Client: The target is a DNA helicase, possibly just one domain of it: MAILRVVPKTHAECNQLISVLHSKGLVYEPHYSSKPTSVIKPNEPVCIWTNCNAYEANRDDDFPHWAQTITVNQVYKALN

The starting minibinder is: GLSKRAYTIVMNLFSLVDGVDPELIRKAMKRYPEEIEKIVKEYQETGDIEKAVEELMKIYNKVVEEENQ

The two are predicted to dock like this:
């Protein structure tokens, strides 16, 4: 699956998600922004592009219909 | 450079393609931002996923050839 939608529900889940994304070496996008801006926050969706090794906060919840929603606990295995 | 919205749309569209190299996608967006913005605009107007992916892959493949020189 090439786009994952993940919605952490608690600060603990946010920290877990951050840790998994960084341990798997995913690059925060857009890092072409003039400002480093995205913070993973409770109840705000995160977009993971698995085939591009990248992620982004998607606060607008504007995902294409082919994105798959998974839980924070599923992210580590999904990124293998 | 590409707008943030165009970047997100391009990444979403490339998610449909197996075997693409993320670094070549990034190079394509850096080298051909105006061409990619046009593809994105046409996609936003038509909703034609297959055409948009086809046009993006033409640019991606051009970058592949440039890197093999």
């Amino acid at each position: 699956m090439a786009i994952l939608r993940v919605v952490p529900k608690t600060h603990a889940e946010c920290n877990q998600l951050i840790s998994v994304l960084h341990s798997k070496g995913l690059v925060y996008e857009p890092h072409y922004s003039s400002k480093p801006t995205s913070v993973i926050k409770p109840n705000e969706p995160v977009c993971i592009w698995t085939n591009c090794n990248a992620y982004e906060a998607n606060r607008d919840d504007d995902f294409p219909h082919w994105a798959q929603t998974i839980t924070v606990n599923q992210v580590y295995k999904a990124l293998n | 450079g590409l707008s943030k919205r165009a970047y997100t749309i391009v990444m979403n569209l490339f998610s449909l393609v197996d075997g693409v190299d993320p670094e070549l996608i990034r190079k394509a967006m850096k080298r051909y931002p105006e061409e990619i913005e046009k593809i994105v605009k046409e996609y936003q107007e038509t909703g034609d996923i297959e055409k948009a992916v086809e046009e993006l892959m033409k640019i991606y493949n051009k970058v592949v050839e440039e890197e093999n020189q």

Consultant: All structures here are modelled, and each effect on binding is a computed judgment of the predicted interface, not a measurement.

Client: The first candidate is N12A/L16I, in binder helix 1. N12 hydrogen-bonds to target W49 and touches I3 and P64, while L16 rests against target W66.

Consultant: Predicted binding is greatly reduced, and no reliable bound arrangement emerges. Alanine cannot make the asparagine's hydrogen bond, a plausible cause, though isoleucine may also fit poorly.

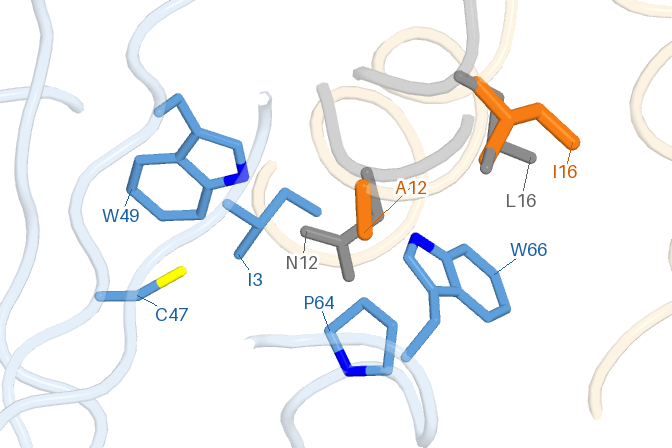
N12A/L16I near target I3, W49, P64 and W66, with old side chains gray, new ones orange and target residues blue. In every panel, a dashed line is a polar contact in that particular model; a bond that most other predictions lack is treated as absent in the text.

Client: What about Y7R? That helix 1 tyrosine hydrogen-bonds to target E29 and lies against W49.

Consultant: It ranks higher and becomes the current lead. R7 forms a salt bridge with E29 and hydrogen-bonds to target Y32, while binder R26 loses its own bridge to E29. A positive charge probably suits this acidic spot better than a neutral hydroxyl.

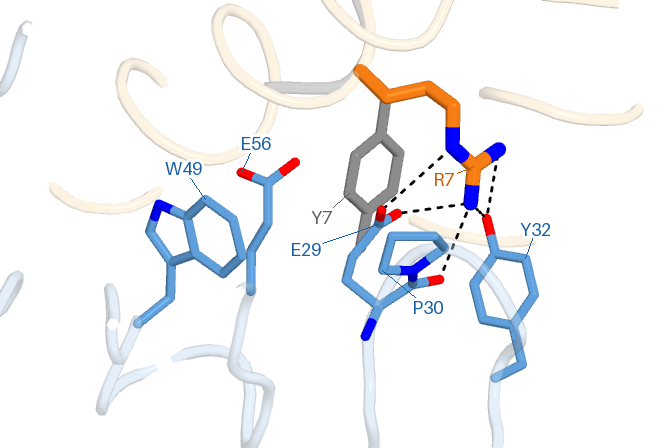
Y7R beside target E29, Y32 and W49.

Client: And G1S/F14L? G1 has no stable target contact, and F14 hydrogen-bonds through its backbone to target N51.

Consultant: The pair is expected to hurt. L14 keeps that bond and S1 remains free of the target, so the contacts offer no explanation.

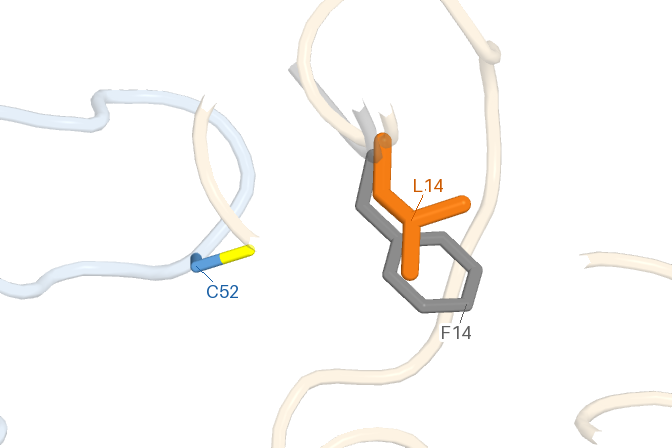
F14L near target C52.

Client: How does E23P fare? This helix 2 glutamate makes no lasting contact with the target.

Consultant: The calculation disfavors it. Proline makes none either; its rigid ring may disturb the local backbone.

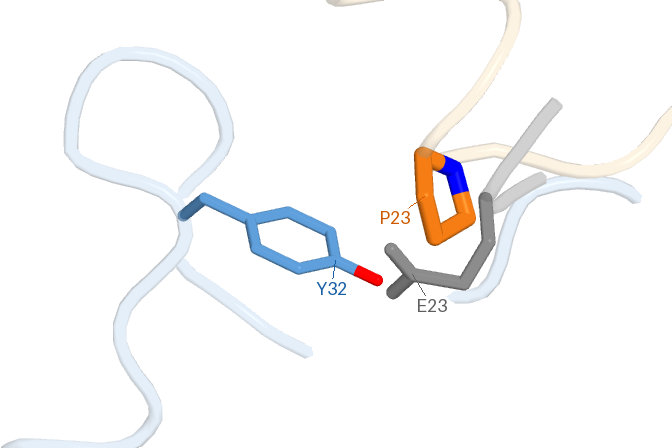
E23P near target Y32.

Client: Take R7F/I49V. R7 engages target E29 and Y32, and I49, in helix 4, touches target W66.

Consultant: This candidate is predicted to bind worse. F7 lies against E29 and W49 without a salt bridge, although binder R26 recovers one, and V49 loses W66. I suspect the missing charge, but the two mutations aren't separated.

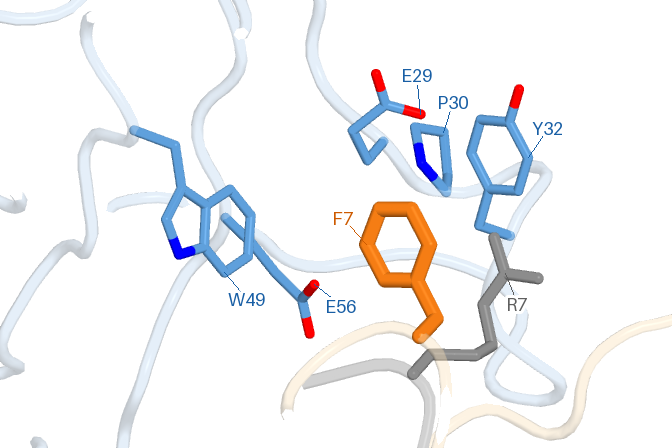
R7F among target E29, Y32 and W49.

Client: What of A6S/P22L? A6 has no steady target partner, and P22, in helix 2, touches only target C52.

Consultant: Predicted binding is improved, making this the current lead. L22 reaches target V27, Y32, C52 and A54. Nearby, binder E23 now meets Y32, and R26 regains its bridge to E29. Leucine filling a largely hydrophobic patch is the likely reason, since S6 makes no contact, though the two arrive together.

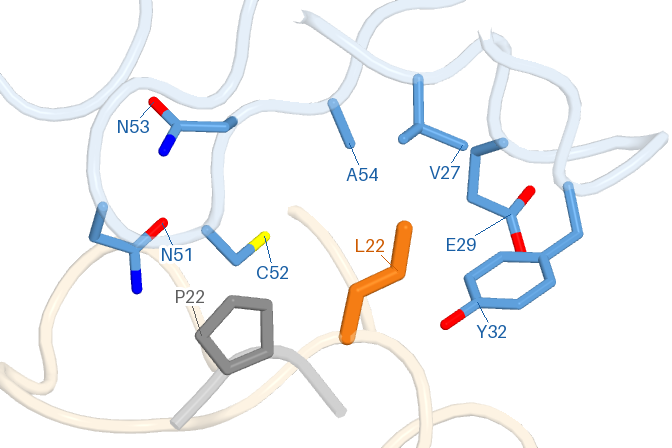
P22L among target V27, Y32, C52 and A54.

Client: Consider R7H/L13R. R7 pairs with target E29, and L13 only grazes target W66.

Consultant: It ranks far lower, with no dependable placement on the target. Histidine is shorter and mostly uncharged, so it probably replaces the salt bridge poorly. Arginine at 13 could also upset the binder's own packing.

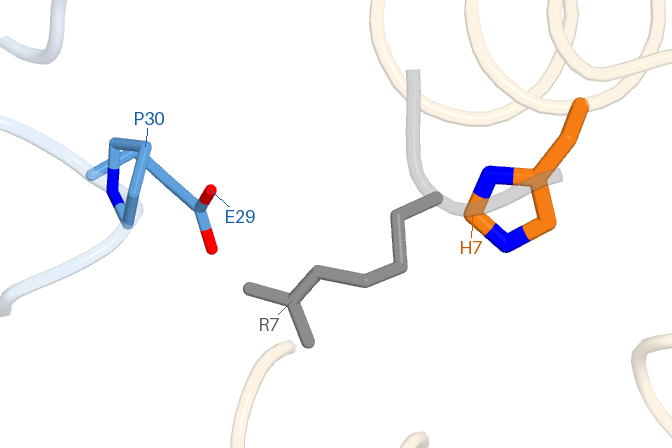
R7H, overlaid on the earlier design's pose, near target E29 and P30.

Client: And S15N/L16Y? S15 sits against target A2 and I3 and hydrogen-bonds to W66, which L16 also touches.

Consultant: These are expected to hurt badly. Y16 still meets W66, but N15 trades that hydrogen bond for ones to target N51 and the A2 backbone. Binder T8 also loses its bond to target E56. The larger side chains may nudge helix 1 out of place.

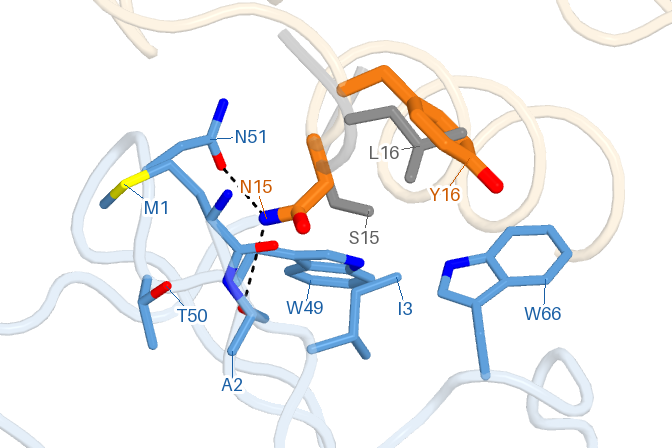
S15N/L16Y near target A2, I3, N51 and W66.

Client: What does S15L do alone, replacing that same serine by target A2, I3 and W66?

Consultant: The calculation strongly disfavors it and finds no convincing complex. Leucine is probably too bulky for this space.

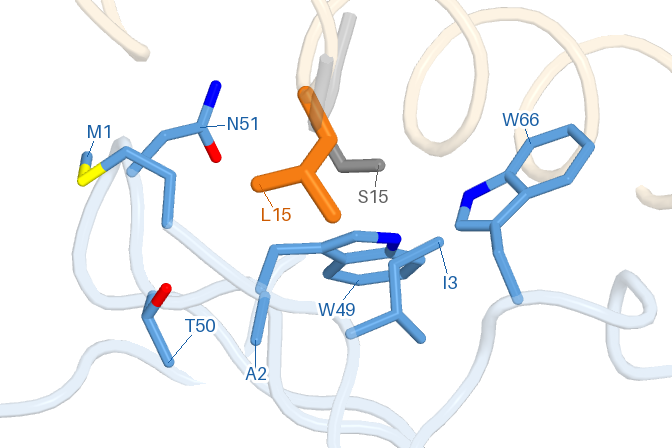
S15L near target A2, I3 and W66.

Client: Then S15V/V20L? Alongside that serine, it changes a loop valine that brushes target N51 and C52.

Consultant: Predicted binding is essentially unchanged, so the current lead stays. V15 contacts A2, I3, W49 and N51, and its backbone bonds to N51, while binder F14 and V17 lose their bonds there. L20 just skims C52. Valine cannot hydrogen-bond to W66, which suggests compactness matters more at 15 than the hydroxyl.

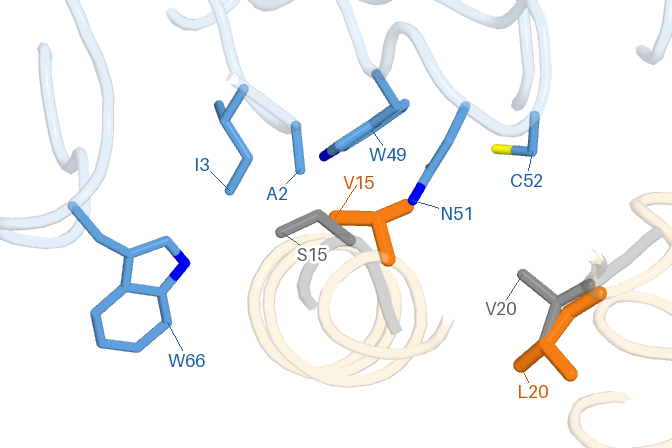
S15V/V20L near target A2, I3, W49, N51 and C52.

Client: How about L22M? The leucine nestles among target V27, Y32, C52 and A54.

Consultant: It is predicted to bind much worse. Methionine keeps C52 and A54 and touches E29, but misses V27 and Y32. The E23 contact with Y32 and the R26 salt bridge go too. Greasiness alone seems insufficient; leucine's branched tip probably fits the patch.

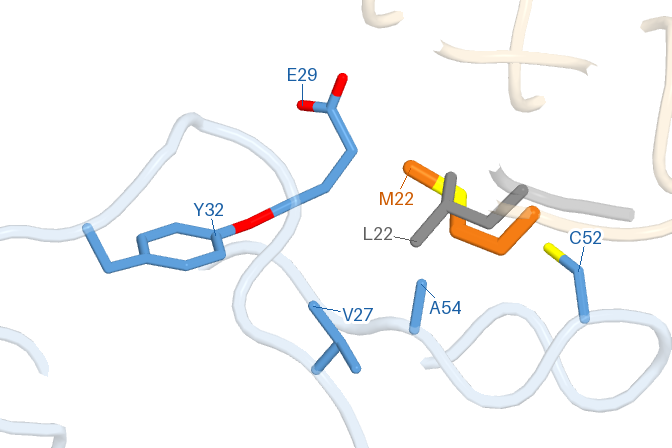
L22M among target V27, E29, Y32, C52 and A54.

Client: And L13F/L22I? L13 is at the fringe of target W66, and L22 covers that same patch.

Consultant: This ranks far lower. F13 settles against W66, but I22 reaches only E29 and C52. Binder T8 and N12 lose their hydrogen bonds to target E56 and W49. Isoleucine branches near the backbone and may fill the patch poorly, or the new ring may displace helix 1.

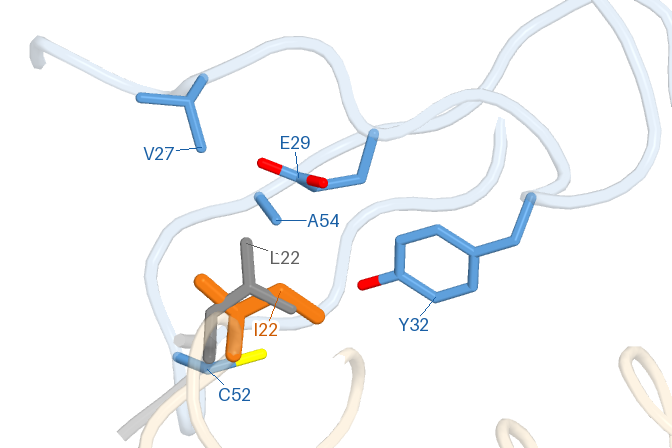
L22I near target V27, E29, Y32, C52 and A54.

Client: What happens with F14R? The phenylalanine's link to target N51 is through its backbone.

Consultant: Predicted binding is sharply reduced. R14 hydrogen-bonds to N51 and touches C52, but binder V17 loses its N51 bond and S15 parts from A2. Since the leucine candidate also fell, the ring may help hold this end of the helix in shape.

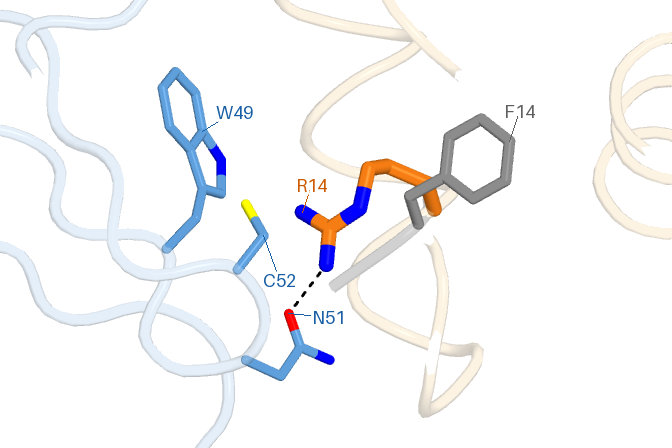
F14R beside target W49, N51 and C52.

Client: Take D18E/I49V. D18 is a loop residue without a steady target contact, and I49 leans on target W66.

Consultant: The pair is expected to help, and it becomes the current lead. E18 stays clear of the target, while V49 keeps W66 this time. Binder K4 gains a hydrogen bond to the target N58 backbone, and the N12 backbone gains one to W66. Helix 1 may seat better, but neither mutation can be credited alone.

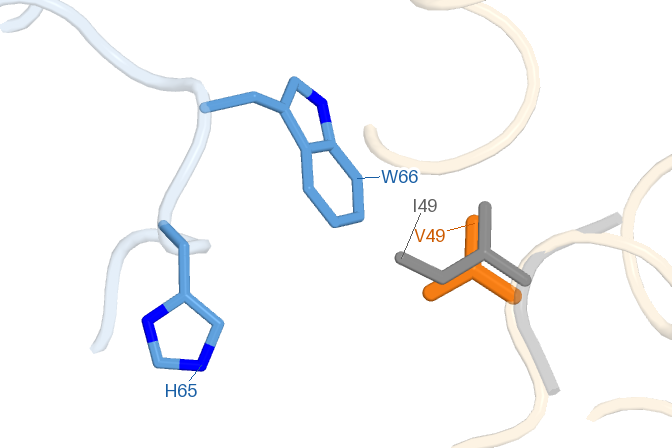
I49V beside target H65 and W66.

Client: What about N12S? N12 now bonds to both target W49 and W66 and touches I3 and P64.

Consultant: It is strongly disfavored. Serine touches W49 and P64 but makes neither hydrogen bond, and the bonds from binder K4 to N58 and S15 to W66 disappear. Asparagine's reach and amide seem necessary, consistent with the alanine candidate.

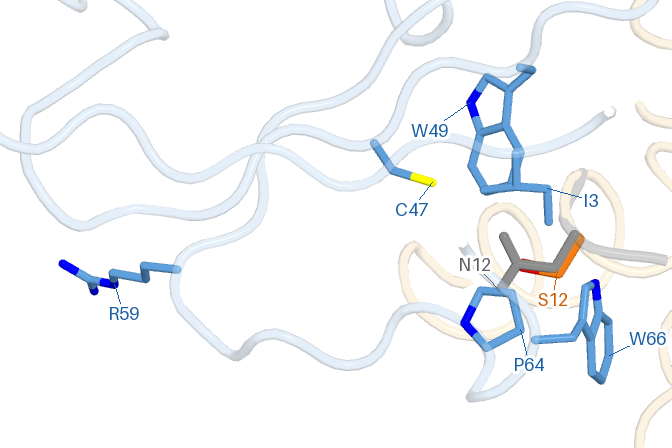
N12S among target I3, W49, P64 and W66.

Client: And R7Y, putting tyrosine back where arginine pairs with target E29?

Consultant: That is predicted to bind far worse. Y7 hydrogen-bonds to E29 and touches target H31, but the binder shifts, losing the K4 and T8 hydrogen bonds and the M11 contact with E29. This isolated reversal suggests the salt bridge helps position helix 1.

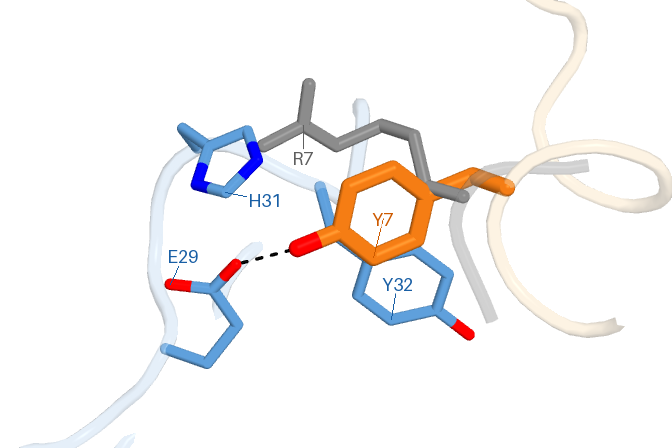
R7Y near target E29, H31 and Y32.

Client: How does E23Q/R26K do? Both residues touch target Y32, and R26 binds E29 by a salt bridge and a hydrogen bond to its backbone.

Consultant: It ranks much lower. K26 keeps both E29 links but leaves Y32, while Q23 hydrogen-bonds to Y32. The K4 and T8 hydrogen bonds are lost as well. Arginine's flat end may suit the tyrosine ring better than lysine does, though the lost charge at 23 could also matter.

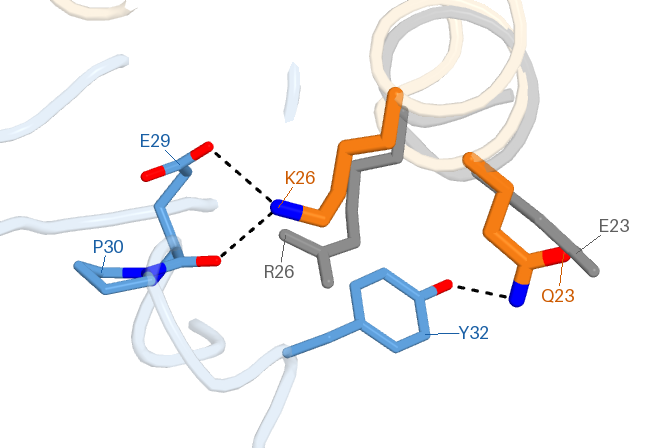
E23Q/R26K near target E29, P30 and Y32.

Client: Which design comes out best overall?

Consultant: The one carrying A6S/Y7R/D18E/P22L/I49V, predicted to bind far better than the start, with a confidently modelled interface: GLSKRSRTIVMNLFSLVEGVDLELIRKAMKRYPEEIEKIVKEYQETGDVEKAVEELMKIYNKVVEEENQ

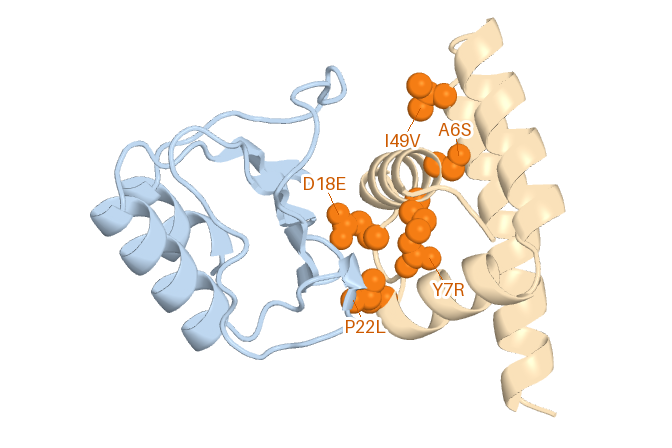
The whole final complex, target pale blue and binder pale orange, with side chains that differ from the start as orange spheres.

Client: So what does this target want from a binder?

Consultant: The predictions favor arginine at binder 7 for target E29, asparagine at 12 for W49 and W66, and leucine at 22 for the patch formed by V27, Y32, C52 and A54. They favor a compact residue at 15, serine or perhaps valine, and keeping F14. With less certainty, they favor E23 and R26 beside target Y32.

In the modelled complex, binder K4 and T8 add hydrogen bonds to target N58 and E56, and the F14 and V17 backbones hold N51. Hydrophobic M11 covers target W49, while L16 and V49 flank W66.

The calculations argue against losing the charge at 7, shortening 12, adding bulk at 15, putting proline at 23, or replacing leucine at 22 with a differently shaped hydrophobe. They also caution against chasing a new local contact at the cost of the hydrogen bonds along helix 1.